# Mutating a nanobody against a YCII-related domain

The target is a YCII-related domain-containing protein from Pseudomonadota.

Target sequence, possibly one domain of the protein: MKYYLCKYIPPRADFLPTMSSDERTWMQQHGAYMDDLLEKGVIVAHGPVMDPAGGYGVSLYQIADDGDIAAYTSQDPIVKNGAGHYEHYPMLQLHSRG

Starting nanobody, numbered sequentially along the chain: EVQLVESGGGLVQPGGSLRLSCAASGVTGNVIAMGWFRQAPGKGREFVATHSGVGDVSRTNYADSVKGRFTISRDNAGNSVYLQMNSLRAEDTAVYYCLFIALRTGKSYEFLHYWGQGTQVTVSS

In silico complex, binder last:
Amino acid sequence: MKYYLCKYIPPRADFLPTMSSDERTWMQQHGAYMDDLLEKGVIVAHGPVMDPAGGYGVSLYQIADDGDIAAYTSQDPIVKNGAGHYEHYPMLQLHSRG
Amino acid sequence: EVQLVESGGGLVQPGGSLRLSCAASGVTGNVIAMGWFRQAPGKGREFVATHSGVGDVSRTNYADSVKGRFTISRDNAGNSVYLQMNSLRAEDTAVYYCLFIALRTGKSYEFLHYWGQGTQVTVSS
Repeated sequence: MKYYLCKYIPPRADFLPTMSSDERTWMQQHGAYMDDLLEKGVIVAHGPVMDPAGGYGVSLYQIADDGDIAAYTSQDPIVKNGAGHYEHYPMLQLHSRG
Repeated sequence: EVQLVESGGGLVQPGGSLRLSCAASGVTGNVIAMGWFRQAPGKGREFVATHSGVGDVSRTNYADSVKGRFTISRDNAGNSVYLQMNSLRAEDTAVYYCLFIALRTGKSYEFLHYWGQGTQVTVSS
């Protein structure tokens, strides 16, 4: 298994207060996608993070050694609709309760 | 029932100041951001300012047209947001709406937007 910290970066710093109705729908679809990956064991945790720079989404992946992280993150509905992008960071270890 | 009540609007001369207030009640979930938008006659609603914060982390954002003139703040209880408007100009004339954003517990990434009914600001000589 290999592990990634993935950050979903919103398209702008004021994204949450300025979301259009389409962007709100895509955010809900993003949440559903994260919940599906969690149920399948592809990620072990996810959640929105507030920080001084504007916030991001975090997800912690565990995938097969020959897996492609971009194959998962490119399928996120919010990215497919053009609202933001991902950064992927290899993790040296991942410890979780489950 | 969620209720947001704006106050502090009115008529003011160019160069003058106003302070807007918005008090919220009945908001469910975790309030993560508060803000102000405005709508001038014949225009769409435009972003003015936001204050986002959870715990000891906070961030303010301003539209370029108001930077250096407007200041957003909130009370420590998180039920009120304020907009101090200085050096007012005719183009600041609009109905100002407050916004509260809450993250709904129990459903992933459901951000709830609560809007006030608006308060009129008129900048005229």

All structures and binding effects here come from computation, and none has been measured.

## CDR2 and CDR1 beside the target's loops

The first candidate puts proline in place of the binder's Val54 and threonine in place of Arg59, and the change seems to do nothing to predicted binding. Val54 touches target Met50, whereas proline has no steady partner. Threonine keeps contact with target Pro52 but gives up arginine's hydrogen bond to that backbone and its reach to Ala53 and Gly54. These CDR2 contacts appear to contribute little, and the starting design remains the reference, the best design so far.

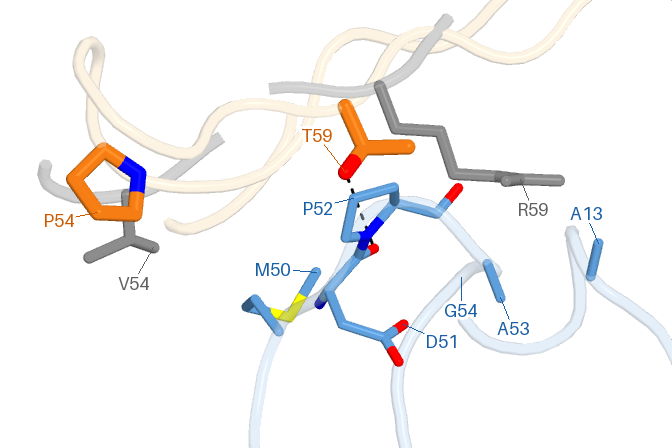
Proline in place of Val54 and threonine in place of Arg59, with old side chains gray, new ones orange and target residues, including Met50 through Gly54, blue. Each close-up shows one of several predicted models, with close polar atoms joined by dashes; the description keeps to bonds found in a majority of the models.

With leucine in place of Ala33 in CDR1, the predicted effect on binding is positive. Alanine makes no lasting contact, while leucine reaches the ring of target Pro17. A medium-sized aliphatic side chain probably covers nonpolar surface that a methyl group cannot reach. This candidate becomes the reference.

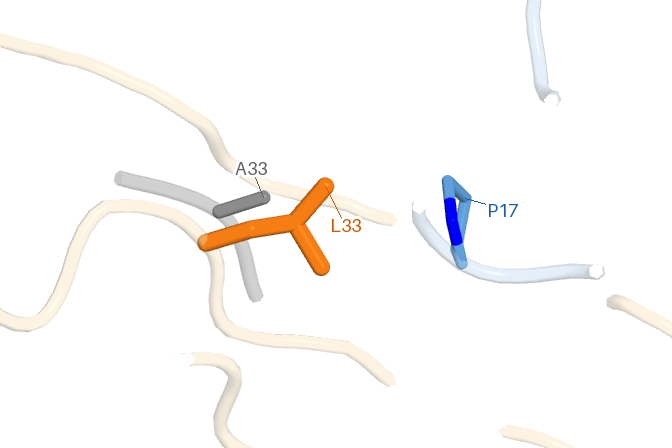
Leucine in place of Ala33, beside target Pro17.

Tyrosine in place of Arg59 is predicted to leave the binder better able to bind the target. Arginine by now touches only target Pro52 and hydrogen-bonds to its backbone. Tyrosine loses the bond but lies along target Met50, Asp51 and Pro52, which suggests that a broad ring suits this loop better than a flexible, charged chain. The mutation is carried forward.

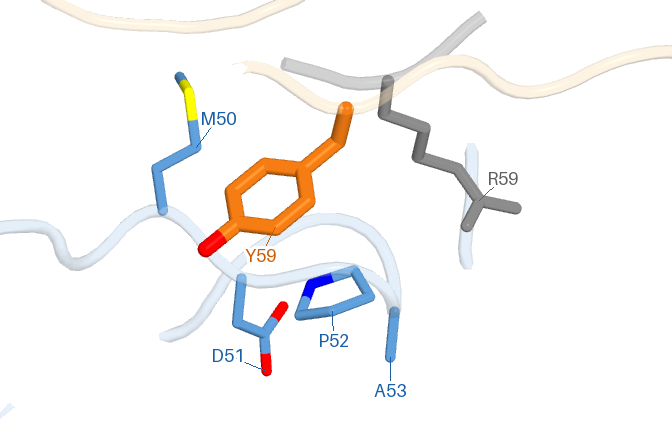
Tyrosine in place of Arg59, with target Met50 through Ala53.

## CDR3 between the target's helix and loops

With valine in place of Ile101 and tryptophan in place of Tyr109, both in CDR3, modelled affinity increases. Valine keeps contact with target Leu16 and lets go of Pro17. Tryptophan, like tyrosine, sits between the target's helix (Met27, His30, Gly31) and strand (Gly47, Pro48) and hydrogen-bonds to His46. It adds target Gly57 but loses Met34 and a hydrogen bond to the Gly47 backbone.

Elsewhere, binder Leu33, Glu110 and His113 pick up target Leu16, Gln28 and Met19, respectively. The larger ring may fill its site better, but neither mutation is tested alone, so neither can take the credit. Both enter the reference.

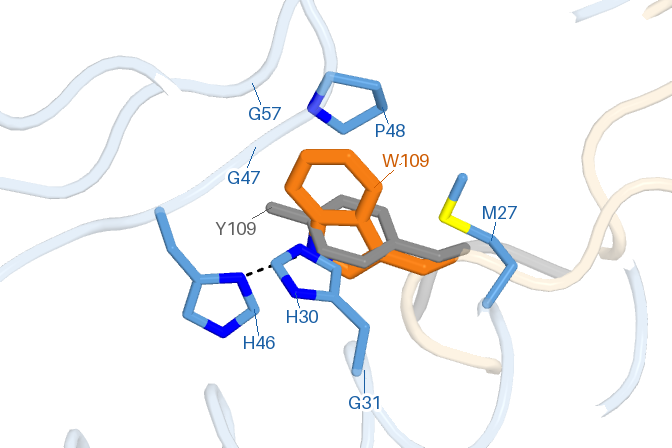
Tryptophan in place of Tyr109, among target Met27, His30, Gly31, His46, Gly47, Pro48 and Gly57.

Glutamine in place of binder Phe111 seems to hurt predicted binding. The phenyl ring spans four nonpolar target residues, Leu16, Met19, Met27 and Pro48, and glutamine retains only the first two. A polar amide is probably a poor bridge across this greasy patch, so Phe111 stays.

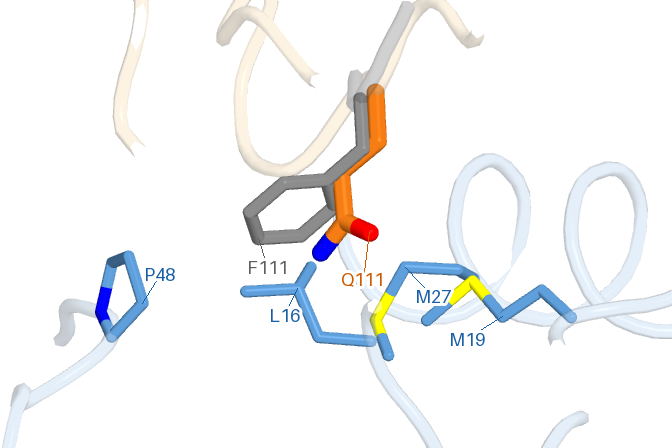
Glutamine in place of Phe111, with target Leu16, Met19, Met27 and Pro48.

The next candidate has arginine in place of Trp109 and serine in place of His113, and the computed effect is negative. Arginine keeps most of tryptophan's contacts and hydrogen-bonds to target His30 as well as His46. Histidine bonds to the backbone of target Leu16 and rests against Met19 and Arg24, whereas serine only grazes Leu16 and Arg24. Binder Ile32, Leu33 and Val101 also lose target Leu16. Either a partly buried charge or the missing histidine could be responsible, and the pair is dropped.

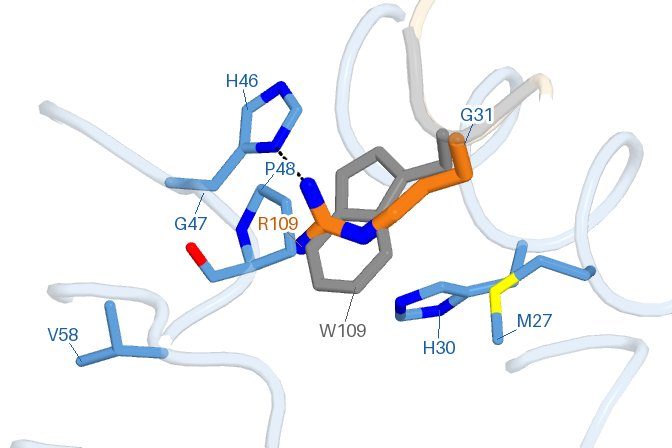
Arginine in place of Trp109, with target residues including Met27, His30, His46 and Pro48.

Phenylalanine in place of Leu99 is expected to leave the binder less able to bind. Both side chains touch target Pro17, so the ring gains no partner, while binder Ile32 and Val101 lose target Leu16. The extra bulk may disturb the fit around this target loop. The reference keeps Leu99.

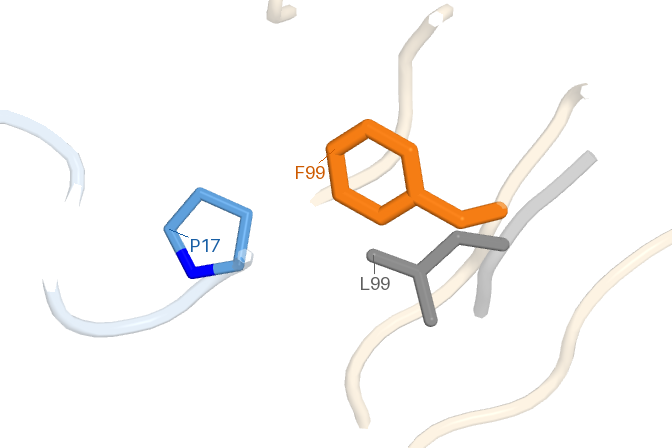
Phenylalanine in place of Leu99, beside target Pro17.

## Around target Leu16 and Pro48

As a result of tryptophan in place of binder Ile32 and valine in place of Tyr59, predicted affinity decreases sharply. Tryptophan keeps isoleucine's contacts with target Leu16 and Met50 and adds Pro48 and Val49, but binder Leu33 and Val101 lose their hold on Leu16. Valine reaches only target Pro52, giving up Met50 and Asp51. Crowding in CDR1 and loss of the CDR2 ring are both plausible causes, and neither mutation is kept.

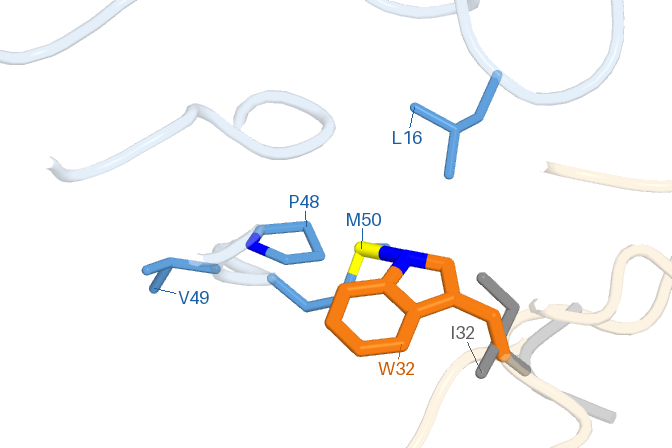
Tryptophan in place of Ile32, with target Leu16, Pro48, Val49 and Met50.

Threonine in place of binder Trp109 seems to hurt in the model. It merely brushes the target's helix and Pro48, and the hydrogen bond to target His46 disappears. With no contacts changing elsewhere, the likely explanation is that threonine is too short to fill the space between helix and strand. Trp109 stays.

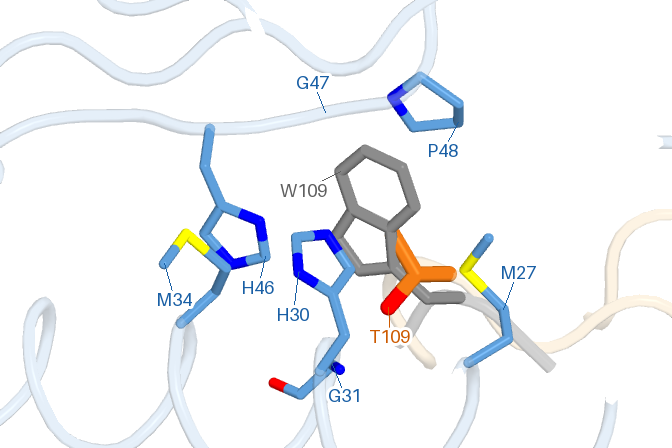
Threonine in place of Trp109, with target residues including Met27, His30, Gly31, His46 and Pro48.

The predicted effect of glycine in place of binder His113 is strongly negative. The hydrogen bond to the target's Leu16 backbone and the contact with Met19 vanish, leaving a faint touch on Arg24. Binder Ile32, Leu33 and Val101 lose target Leu16 too, just as in the candidate containing serine here. This suggests that histidine holds the target loop where other binder residues can reach it, and the reference retains it.

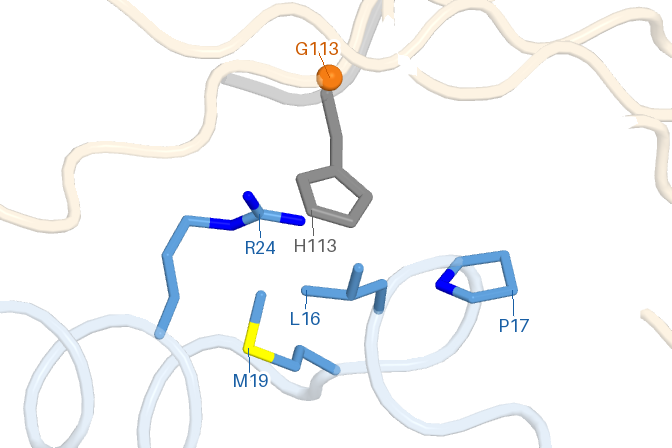
Glycine in place of His113, with target Leu16, Pro17, Met19 and Arg24.

## The target's Met50 loop and Gln28

Lysine in place of Ser52 in CDR2 is predicted to leave the binder about as able to bind as before. It keeps serine's contact with target Met50 and adds hydrogen bonds to the backbone of Asp51 and Ala53. Meanwhile, binder Ile32 loses target Met50 and binder Phe111 loses target Met19. Those losses, or the cost of pinning down a flexible lysine, may cancel the new bonds. The reference is unchanged.

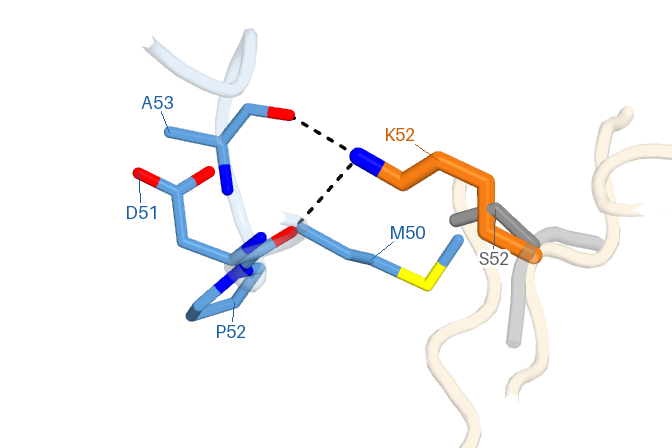
Lysine in place of Ser52, with target Met50 through Ala53.

With aspartate in place of binder Glu110, computed affinity holds. Glutamate leans against target Gln28, and the shorter acid hydrogen-bonds to it instead. Such a bond may gain little because both groups could otherwise bond to water. Glu110 stays.

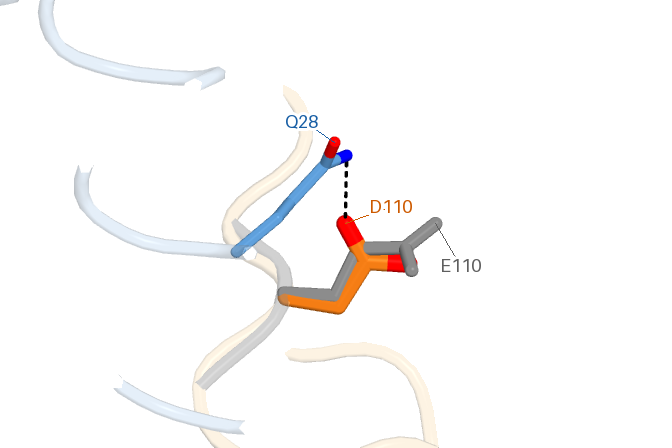
Aspartate in place of Glu110, beside target Gln28.

Putting isoleucine in place of binder Leu33 and phenylalanine in place of Tyr59 seems to do nothing to predicted binding. Isoleucine keeps target Leu16 and trades Pro17 for Met50, while binder Ile32 and Val101 slip off Leu16. Phenylalanine covers the same target residues as tyrosine, Met50 through Pro52. The hydroxyl therefore looks dispensable, although the two mutations could offset each other. Neither is adopted.

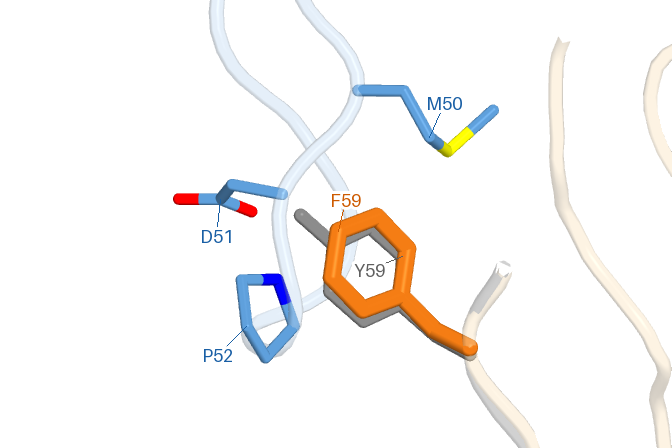
Phenylalanine in place of Tyr59, with target Met50, Asp51 and Pro52.

The modelled effect of glutamine in place of binder Glu110 is neutral. The amide rests against target Gln28 as the acid does, so the negative charge appears unnecessary. The reference again keeps glutamate.

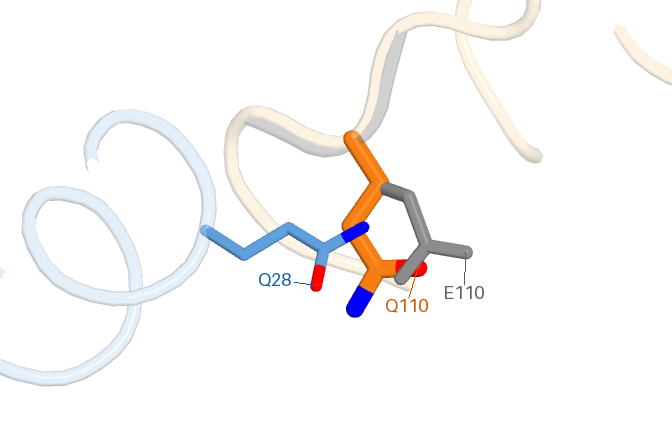
Glutamine in place of Glu110, beside target Gln28.

## Side chains across the three CDRs

Arginine in place of Tyr59 and tyrosine in place of Trp109 restore two starting residues, and are predicted to leave the binder less able to bind. Tyrosine regains target Met34 and the bond to the Gly47 backbone. Arginine touches only target Pro52, losing Met50 and Asp51, and binder Ser52 also parts from Met50. The result agrees with the earlier gain from tyrosine at 59, but it cannot separate the two positions. Both mutations are discarded.

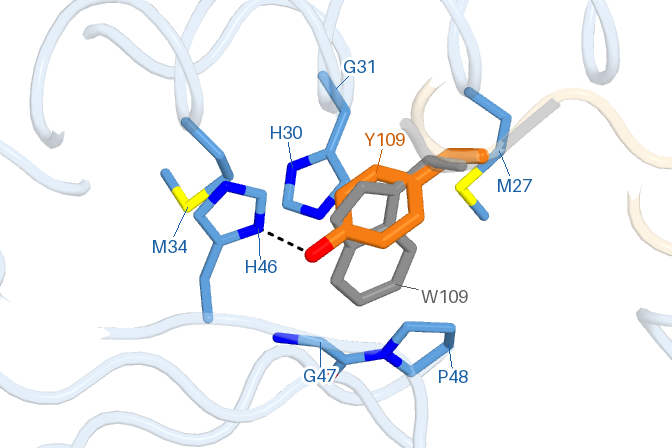
Tyrosine in place of Trp109, with target residues including Met27, Met34, His46 and Gly47.

With tryptophan in place of binder Tyr59, predicted affinity holds. The larger ring covers the same stretch, target Met50 through Pro52, while binder Ser52 loses Met50. An aromatic face seems to be enough, with no reward for extra size, and Tyr59 stays.

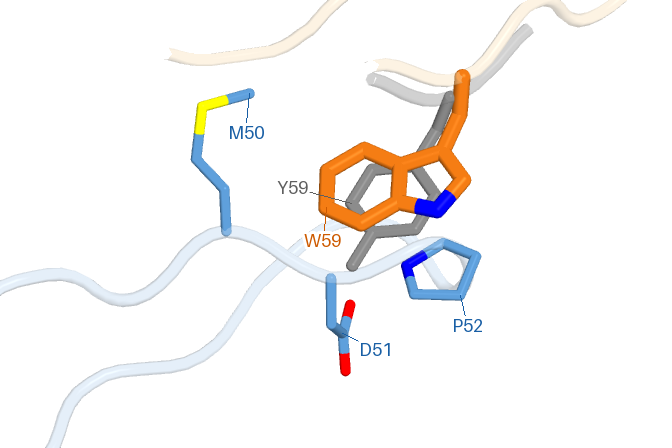
Tryptophan in place of Tyr59, with target Met50, Asp51 and Pro52.

Phenylalanine in place of binder Leu33 seems to hurt computed binding. It touches target Leu16 and Pro17 as leucine does, but binder Ile32 and Val101 lose Leu16. The neutral candidate containing isoleucine at 33 has the same losses, so they do not fully explain the result. A rigid ring may simply fit less well, and leucine is retained.

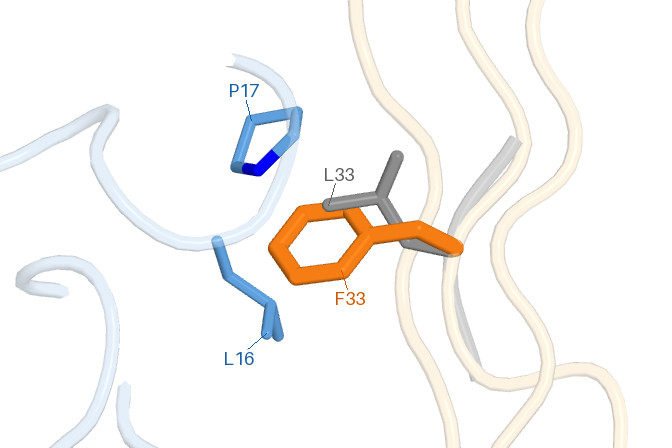
Phenylalanine in place of Leu33, with target Leu16 and Pro17.

For methionine in place of Leu103 in CDR3, the predicted effect is neutral. Leucine only skims target Pro48 and methionine settles against it, while binder His113 loses target Met19. The gain and loss may balance, and the mutation is not carried forward.

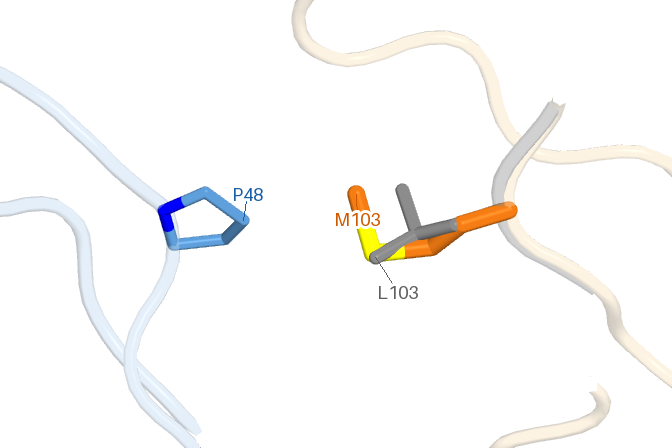
Methionine in place of Leu103, beside target Pro48.

## The whole interface

The best design overall is the fourth candidate, with leucine in place of Ala33, tyrosine in place of Arg59, valine in place of Ile101 and tryptophan in place of Tyr109. It is predicted to bind far better than the starting nanobody, and its interface is modelled with confidence.

Final sequence: EVQLVESGGGLVQPGGSLRLSCAASGVTGNVILMGWFRQAPGKGREFVATHSGVGDVSYTNYADSVKGRFTISRDNAGNSVYLQMNSLRAEDTAVYYCLFVALRTGKSWEFLHYWGQGTQVTVSS

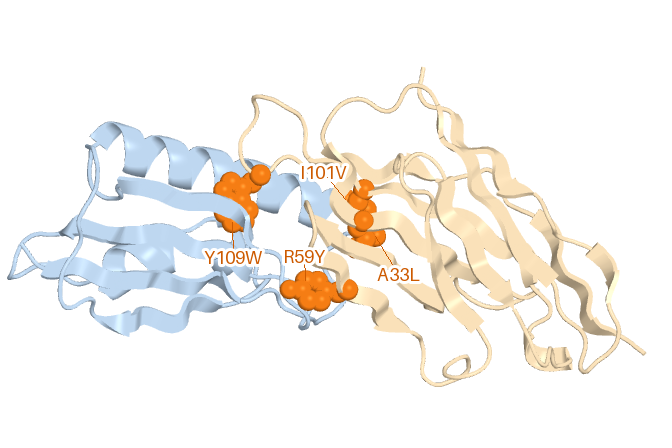
The final complex, with the target pale blue, the binder pale orange and side chains that differ from the start as orange spheres.

The predictions favor a binder built around three CDR3 residues. Position 109 wants a large aromatic that fits between the target's helix and strand and hydrogen-bonds to His46. Phenylalanine at 111 bridges the target's nonpolar Leu16, Met19, Met27 and Pro48, and histidine at 113 bonds to the Leu16 backbone. In CDR2, position 59 wants an aromatic ring along target Met50 through Pro52, with tyrosine, tryptophan and probably phenylalanine serving similarly. Binder positions 33 and 99 do best with medium-sized aliphatic side chains such as leucine.

The predictions argue against shrinking binder residues 109 or 113, making 111 polar, or placing phenylalanine at 33 or 99. They also disfavor tryptophan at 32 combined with valine at 59. Positions 52, 103 and 110 tolerate the mutations tried, but extra hydrogen bonds or contacts there bring no predicted gain.